# Nanobody mutants against CDP-glucose 4,6-dehydratase

The target was CDP-glucose 4,6-dehydratase from Candidatus Accumulibacter.

Target sequence, possibly a single domain: MEELVIQPAFWKDRRVLLTGHTGFKGSWLAMWLQSMGARVVGYALPPSTQPNLFELAGLARQMVSILADIRDPERLRRAFTDHPPEVVFHLAAQARINLFCP

Starting nanobody, numbered sequentially: QVQLQESGGGLEQAGDSLRLSCAASGLTFSWAPMGWFRQAPGKEREFVAYIAYSGASTYYTNSVKGRFTISRDNAKNTVYLQMNSLKPEDTAVYYCARSNTIDDYEDESSYSYWGQGTQVTVSS

Computed backbone of the complex, before any changes:
């Protein structure tokens, strides 16, 4: 009952910001969330490997993808202002799950 | 399947105003920025205006600043372009598009979904 993703209906039309979406785990999570109907915005550096799941899945054409450094506070603040999330997944440095109610 | 449908184009005289609308349908998987582009006869398609999902950020090409206003109604999945003080140089097919990013918003390659266009003709 405490598992975050056991109810697919929770994710339908949910606004999700995902840091680290260009990594393997992040790309997989983005696809999974979208399959449940979530609206995902990604924030990360460009993918660092070839091949990589982000490009193979064509995610840049399927979601809003912000290619930027999490250490750039102005770019990060703009992402949150332009696309205010309800839920944040922070995978870029250390995996975290944060729920925000606007 | 994503579909964008522009409306509101027509024939106007210089100095007149016109409002374009862009209705989105079939979209369930992203909340995205939107843009307007235009293509005059014999020219490449050019950026006109951009709006973030929240409306907090808007950008315009220099030739329309102060005359055109982009806005959106997210409850209706609709984007608008209010065009005031029209000039013959504004004559073009106007396209709405959905952006994949908040960067490079003037670049067509940053947009994945496009409408079919609506003609705006401004006579002198």
């Amino acid at each position: 009952m405490e598992e975050l993703v056991i109810q697919p209906a929770f994710w339908k039309d949910r606004r999700v910001l995902l840091t680290g979406h260009t990594g393997f785990k992040g790309s997989w999570l983005a696809m999974w969330l979208q399959s449940m109907g979530a609206r995902v915005v990604g924030y990360a550096l460009p993918p660092s490997t070839q091949p990589n799941l982000f490009e193979l899945a064509g995610l840049a054409r399927q979601m809003v993808s912000i290619l930027a450094d999490i250490r750039d506070p102005e770019r990060l603040r703009r992402a949150f202002t332009d696309h205010p999330p309800e839920v944040v997944f922070h995978l870029a440095a250390q995996a975290r799950i944060n729920l925000f109610c606007p | 399947q994503v579909q964008l449908q522009e409306s509101g184009g027509g024939l106007e005289q210089a100095g007149d105003s016109l409002r374009l609308s862009c209705a989105a349908s079939g979209l369930t998987f992203s909340w995205a920025p939107m843009g307007w582009f235009r293509q005059a006869p014999g020219k490449e398609r050019e950026f006109v205006a951009y709006i973030a999902y929240s409306g907090a950020s808007t950008y315009y090409t220099n030739s329309v600043k102060g005359r055109f206003t982009i806005s959106r109604d997210n409850a209706k999945n609709t984007v608008y372009l209010q065009m005031n003080s029209l000039k013959p140089e504004d004559t073009a097919v106007y396209y709405c598009a959905r952006s994949n990013t908040i960067d490079d918003y003037e670049d067509e390659s940053s947009y994945s979904y496009w409408g079919q266009g609506t003609q705006v003709t401004v006579s002198s």

All structures and binding outcomes here were computational predictions, not experimental measurements.

## Mutant 1

In our computational screen, Thr28Ser + Ser30Asp + Ile102Lys was predicted to weaken binding relative to the starting design, the first baseline. No reliable complex emerged. In CDR3, Ile102 had packed against target Ile66 and Arg78, so lysine probably brought a positive charge too near that arginine. The two CDR1 positions had made little contact.

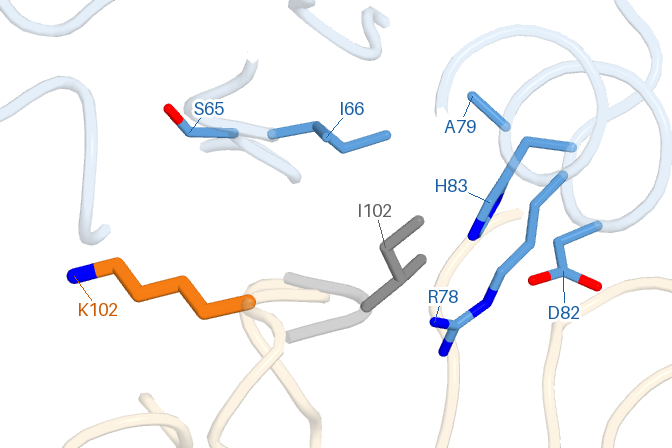
Ile102Lys overlaid on the baseline pose near target Ile66 and Arg78, with the old side chain gray, the new one orange and target residues blue. Dashes in these pictures mark polar contacts in a single prediction; a bond that most other predictions lack is treated as absent in the text.

## Mutant 2

Tyr53Arg + Ser57Thr was introduced into CDR2, and predicted binding declined sharply, leaving the pose uncertain. Tyr53 had rested against target Arg15, which could repel an incoming arginine. Ser57 had hydrogen-bonded to target Asp82; threonine retained a hydroxyl, but its methyl group may have hindered that geometry.

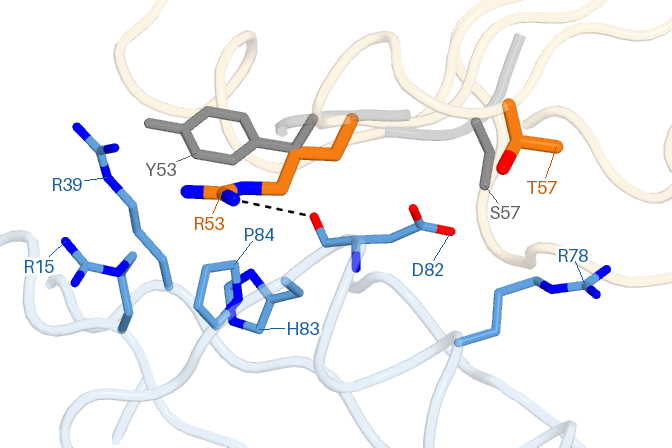
Tyr53Arg + Ser57Thr with target Arg15 and Asp82.

## Mutant 3

For Thr28Leu + Ser112Tyr, the result was a predicted gain in binding, and this became the baseline. In CDR3, Tyr112 packed against target Arg61, replacing serine's hydrogen bond to its backbone, which binder Asn100 now bonded instead. Aromatic rings pair well with arginine, and binder position 28 made no lasting contact, so tyrosine was the likelier contributor.

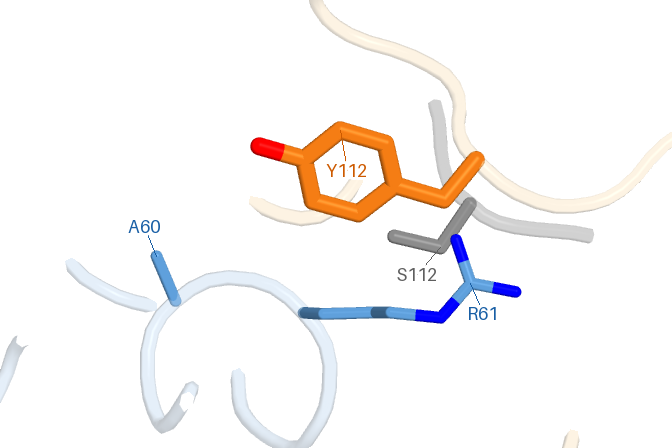
Ser112Tyr with target Ala60 and Arg61.

## Mutant 4

The predicted effect of Asn100Pro + Ile102Leu + Tyr113Glu, all in CDR3, was weaker binding. Pro100 kept the backbone pairing with target Ser65 but lacked asparagine's bonds to the Ala60 and Arg61 backbone. Leu102 still met target Ile66 but exchanged Arg78 for Asp82, and Glu113 made no lasting contact. Binder Trp31 also lost its backbone bond to target His83.

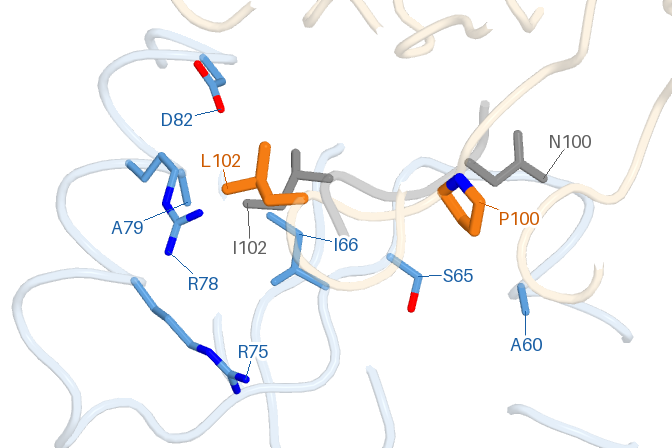
Asn100Pro + Ile102Leu with target Ala60, Ser65, Ile66 and Arg78.

## Mutant 5

Of the baseline and Trp31Leu + Asp103Thr + Tyr113Arg, the baseline was by far the better predicted binder. The mutant had no dependable pose. In CDR1, Trp31 had covered target Arg15, Arg39, Val41, His83 and Pro84, probably too broad a surface for leucine. Thr103 also could not reproduce aspartate's salt bridge to target Arg75.

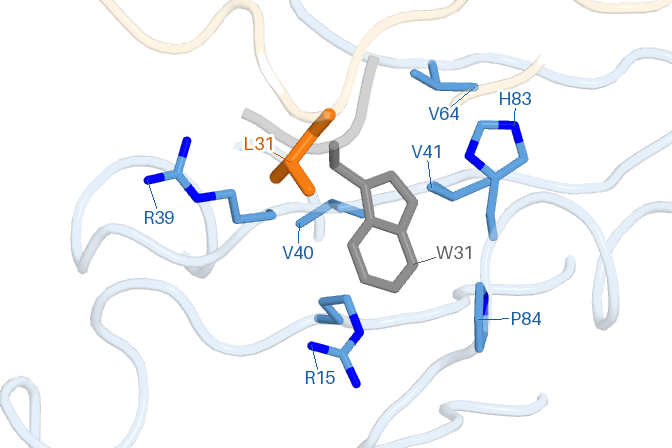
Trp31Leu with target Arg15, Arg39, Val41 and His83.

## Mutant 6

Relative to the baseline, Trp31Leu + Ala52Ser made the nanobody a poorer predicted binder. Leu31 packed only against target Arg39, whereas Ser52 in CDR2 sat against target Asp82 as alanine had. Loss of the broad indole contact was the more plausible cause.

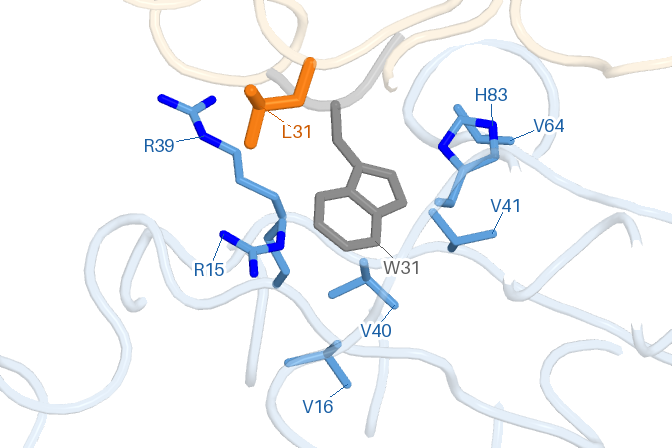
Trp31Leu with target Arg15, Arg39 and His83.

## Mutant 7

Ala52Ser + Asp104Tyr + Tyr112Ser was predicted to weaken binding. Ser52 added a hydrogen bond to target Asp82, binder Ser30 added one to target Arg39, and Tyr104 stayed off the interface. However, Ser112 only grazed target Arg61, and binder Asn100 lost its bond there, losses that apparently outweighed the gains.

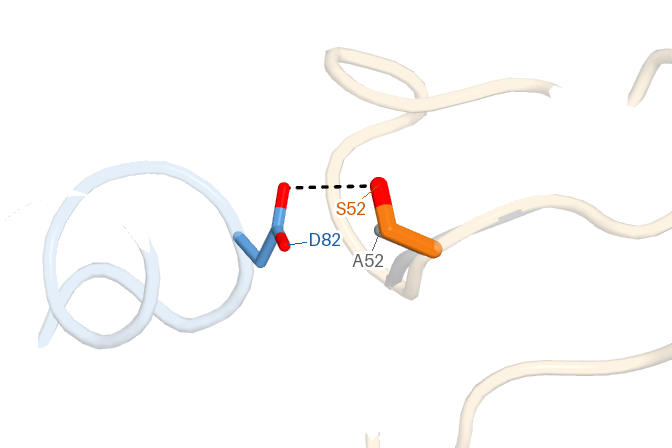
Ala52Ser with target Asp82.

## Mutant 8

With Pro33Leu + Ser57Asp + Asn100Phe, predicted binding fell steeply and no reliable pose remained. Asp57 replaced a hydrogen-bond donor to target Asp82 with a like charge, a probable liability. The other changes removed the CDR1 proline that lay against target His83 and the asparagine amide that bonded the target backbone.

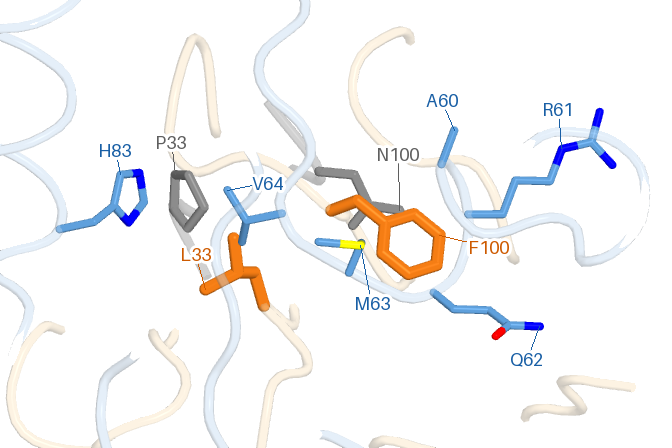
Asn100Phe + Pro33Leu with target Arg61, Val64 and His83.

## Mutant 9

Trp31Leu + Asn100Val gave a loss in predicted binding. Leu31 kept target Arg15, Arg39 and the His83 hydrogen bond, but no longer packed on Val41, His83 or Pro84. Val100 retained only the backbone pairing with target Ser65. New contacts from binder Ser30, Pro33 and Arg98 to target Arg39, Val64 and Gln62, respectively, did not appear to compensate.

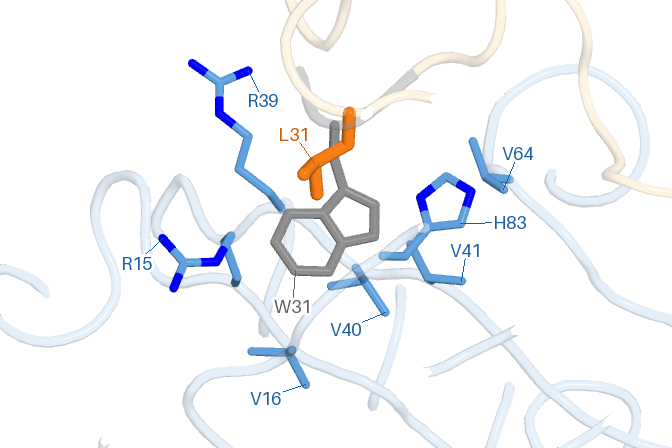
Trp31Leu with target Arg15, Arg39 and Val41.

## Mutant 10

The computed effect of Ser30Pro + Pro33Arg + Ser57Phe was much weaker binding, and the complex could not be modelled with confidence. Phe57 lacked the hydroxyl that had bonded target Asp82, and Arg33 put a long, charged chain where proline had met target His83. Pro30 may also have constrained CDR1.

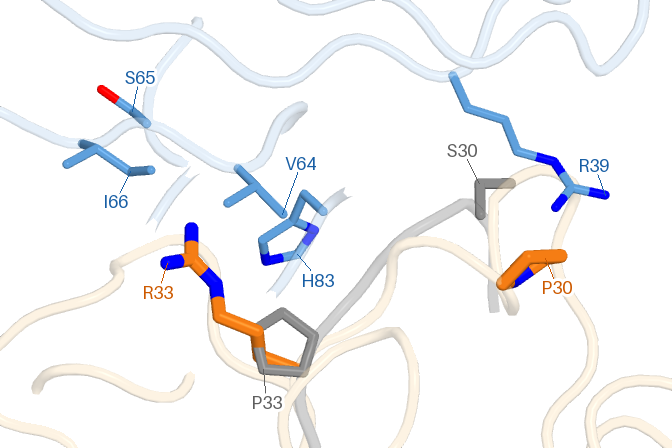
Pro33Arg + Ser30Pro overlaid on the baseline pose near target Arg39 and His83.

## Mutant 11

Between Pro33Ala + Ser99Tyr + Ile102Phe and the baseline, predicted binding strongly favored the baseline. The mutant's pose was unresolved. Aromatic rings at binder positions 99 and 102 may have crowded target Val64 and Ile66, while Ala33 removed the ring that had touched target His83.

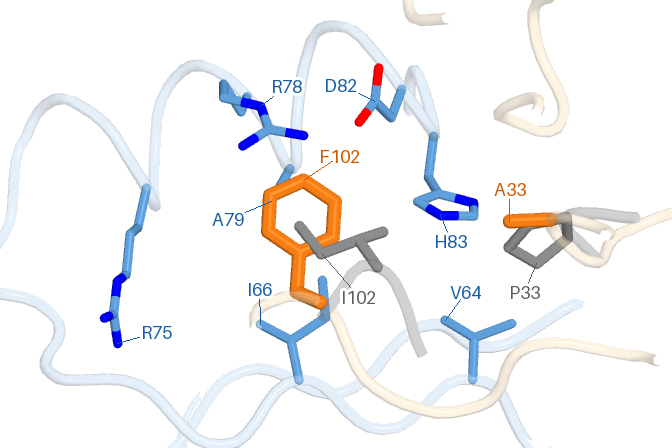
Ile102Phe + Pro33Ala with target Ile66, Arg78 and His83.

## Mutant 12

Ala52Ser + Tyr112Ser made the nanobody a poorer predicted binder. Ser52 again bonded target Asp82, and Ser112 still touched target Arg61, though with a smaller side chain. Binder Asn100 and Trp31 lost their bonds to target Arg61 and His83, respectively. This echoed mutant 7, suggesting a preference for Tyr112 without excluding a cost from Ser52.

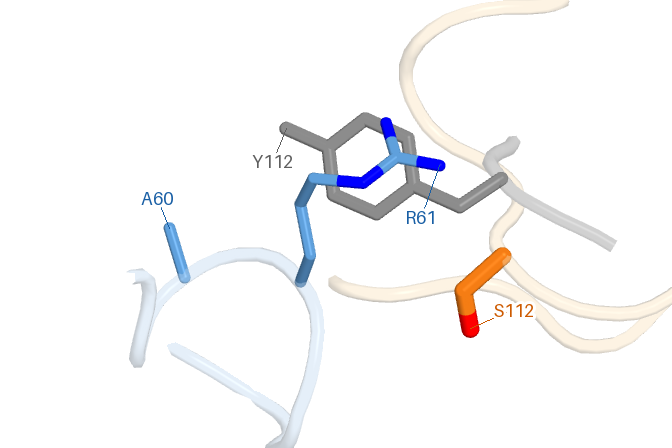
Tyr112Ser with target Ala60 and Arg61.

## Mutant 13

In the screen, Tyr53Glu + Tyr59Trp + Asn100Gly was predicted to weaken binding. Glu53 traded packing on target Arg15 for a hydrogen bond to His83, and Trp59 in CDR2 remained peripheral. Gly100 kept only the pairing with target Ser65. Binder Trp31 also withdrew from target Arg15 and His83, which may have contributed.

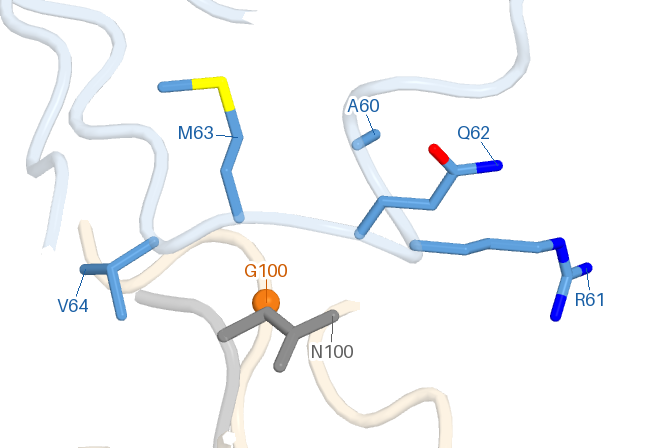
Asn100Gly with target Ala60, Arg61 and Gln62.

## Mutant 14

Asn100Val + Ile102Pro + Ser110Thr was introduced into CDR3, and predicted binding improved greatly, making this the baseline. Val100 gave up asparagine's side-chain bonds but packed against target Gln62 and Met63, still pairing with Ser65. Pro102 left target Arg78 and lay against Val64 and Ile66, while Thr110 made no lasting contact.

Binder Thr101 lost its bond to target Ser65, but binder Trp31 and Pro33 gained packing on target Val16 and Val64, and binder Ser57 added a backbone bond to target Asp82. Val100 had not packed this way in mutant 9, so proline may have helped by stiffening the loop against this nonpolar patch, although no change was isolated.

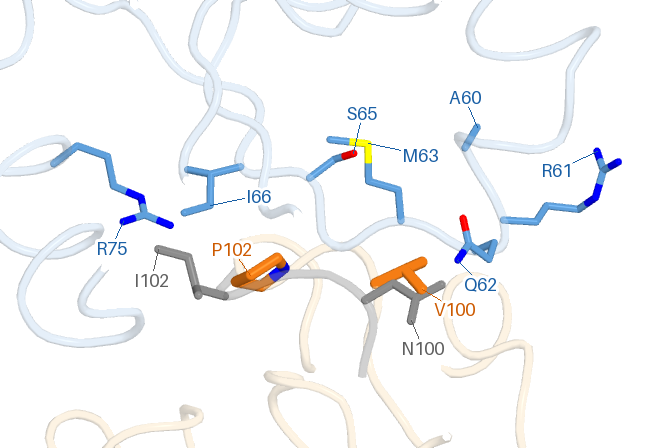
Asn100Val + Ile102Pro with target Gln62, Met63, Ser65 and Ile66.

## Mutant 15

For Tyr53Arg + Val100Leu, the result was a large predicted loss against the new baseline, with no trustworthy pose. Tyr53 had only skimmed target Asp82, His83 and Pro84, and Val100 had packed on target Gln62 and Met63. Arg53 had also accompanied the loss of pose in mutant 2, making it the likelier cause.

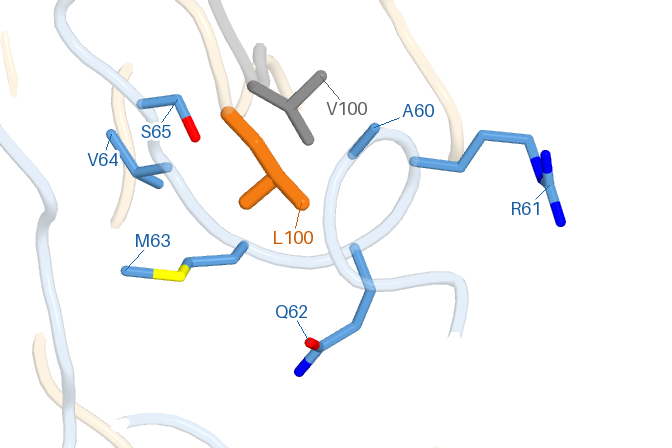
Val100Leu overlaid on the baseline pose near target Gln62 and Met63.

## Mutant 16

The predicted effect of Val100Phe + Tyr112Arg was weaker binding. Phe100 kept valine's contacts and also reached target Arg61, so this position could accommodate bulk. Arg112 bonded the backbone of target Arg61 but put a like charge where the ring had packed, a plausible penalty. Binder Trp31 and Arg98 lost hydrogen bonds to target His83 and Gln62, respectively.

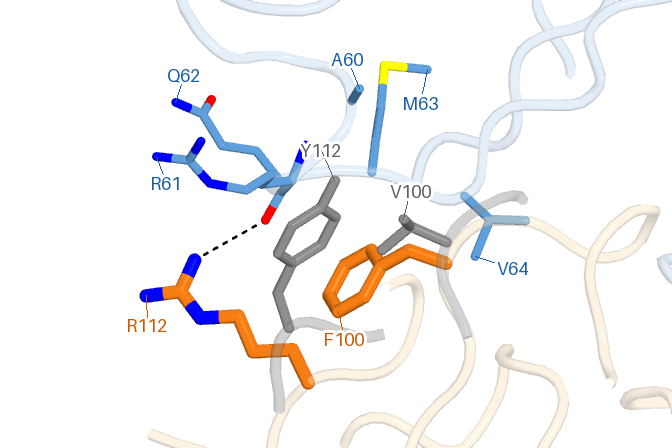
Val100Phe + Tyr112Arg with target Arg61, Gln62 and Met63.

## Mutant 17

Of Leu27Gln + Asp103Trp + Tyr112Gln and the baseline, the baseline was much the better predicted binder. Trp103 packed on target Ile66, Arg75, Arg78 and Ala79 but forfeited aspartate's salt bridges to both arginines, probably the main cost. Gln112 retained contact with target Arg61, and Gln27 in CDR1 stayed marginal. Binder Pro33 also lost its packing on target Val64 and His83.

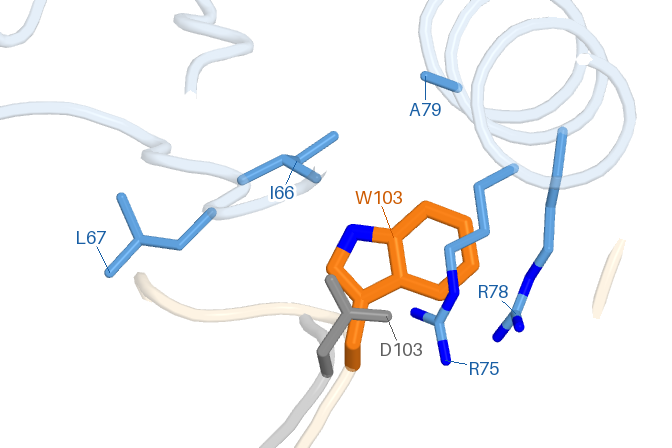
Asp103Trp with target Ile66, Arg75 and Arg78.

## Mutant 18

Ser54Arg + Pro102Ser + Tyr113Phe made the nanobody a far poorer predicted binder, without a reliable pose. In CDR2, Ser54 had hydrogen-bonded to the backbone of target Thr81 and Asp82, a close fit that arginine was unlikely to reproduce. Ser102 gave up proline's rigidity and nonpolar surface beside target Val64 and Ile66. Tyr113 had been peripheral.

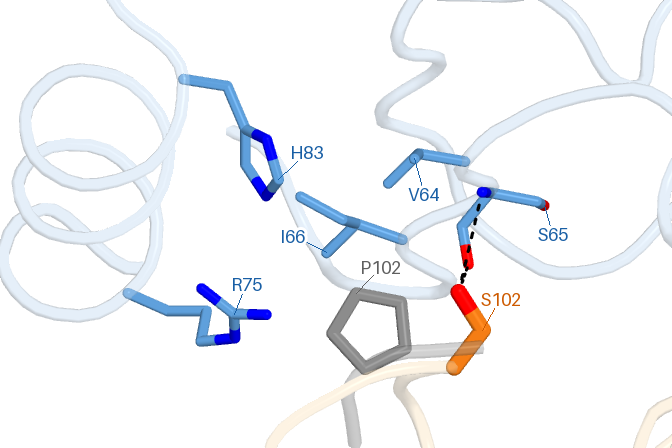
Pro102Ser with target Val64 and Ile66.

## Mutant 19

Tyr53Pro + Ala56Pro was predicted to weaken binding greatly. Neither original residue had made much contact, and the prolines made less. Binder Ser54 and Gly55 formed new bonds to target His83 and Asp82, but binder Trp31 lost target Arg15, Val16 and its His83 bond. The prolines may have reshaped CDR2 and thereby shifted CDR1.

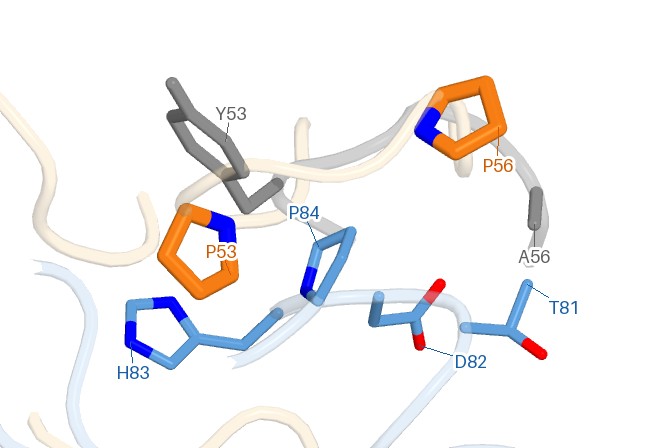
Tyr53Pro + Ala56Pro with target Thr81, Asp82 and His83.

## Final design and target preferences

Mutant 14 was the best design overall, with a confidently modelled interface and far stronger predicted binding than the start. It carried Thr28Leu + Asn100Val + Ile102Pro + Ser110Thr + Ser112Tyr.

Final sequence: QVQLQESGGGLEQAGDSLRLSCAASGLLFSWAPMGWFRQAPGKEREFVAYIAYSGASTYYTNSVKGRFTISRDNAKNTVYLQMNSLKPEDTAVYYCARSVTPDDYEDESTYYYWGQGTQVTVSS

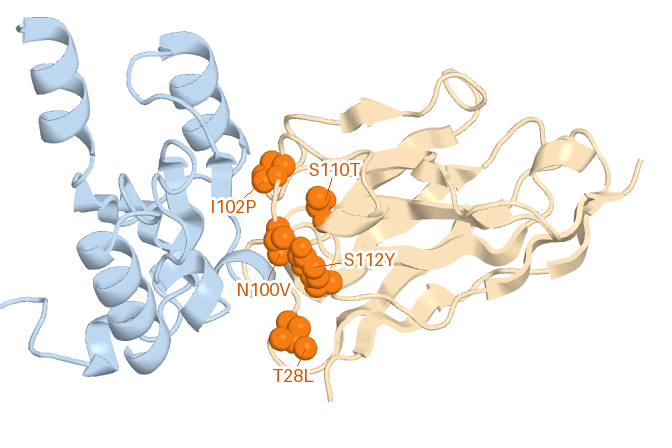
The final complex, with the target pale blue, the binder pale orange and side chains differing from the start as orange spheres.

Because changes were tested in combination, individual preferences remained inferences. The predictions favored a broad aromatic, binder Trp31, across the target strands bearing Arg15, Val16 and Arg39 to Val41, with binder Pro33 against target Val64 and His83. Around target Thr81 and Asp82, they favored small CDR2 residues: Ala52 for packing, and Ser54 and Ser57 for hydrogen bonding.

In CDR3, they favored nonpolar Val100 and Pro102 along target Gln62 to Ile66, with backbone pairing to Ser65. Binder Asp103 supplied a negative charge for target Arg75 and Arg78, Tyr112 a ring for target Arg61, and Arg98 a hydrogen bond to the target Gln62 backbone.

The predictions disfavored shrinking binder Trp31, replacing Pro33 or Asp103, enlarging the CDR2 serines, adding prolines to CDR2, and placing positive charge at binder positions 53, 102 or 112 near the target's arginines.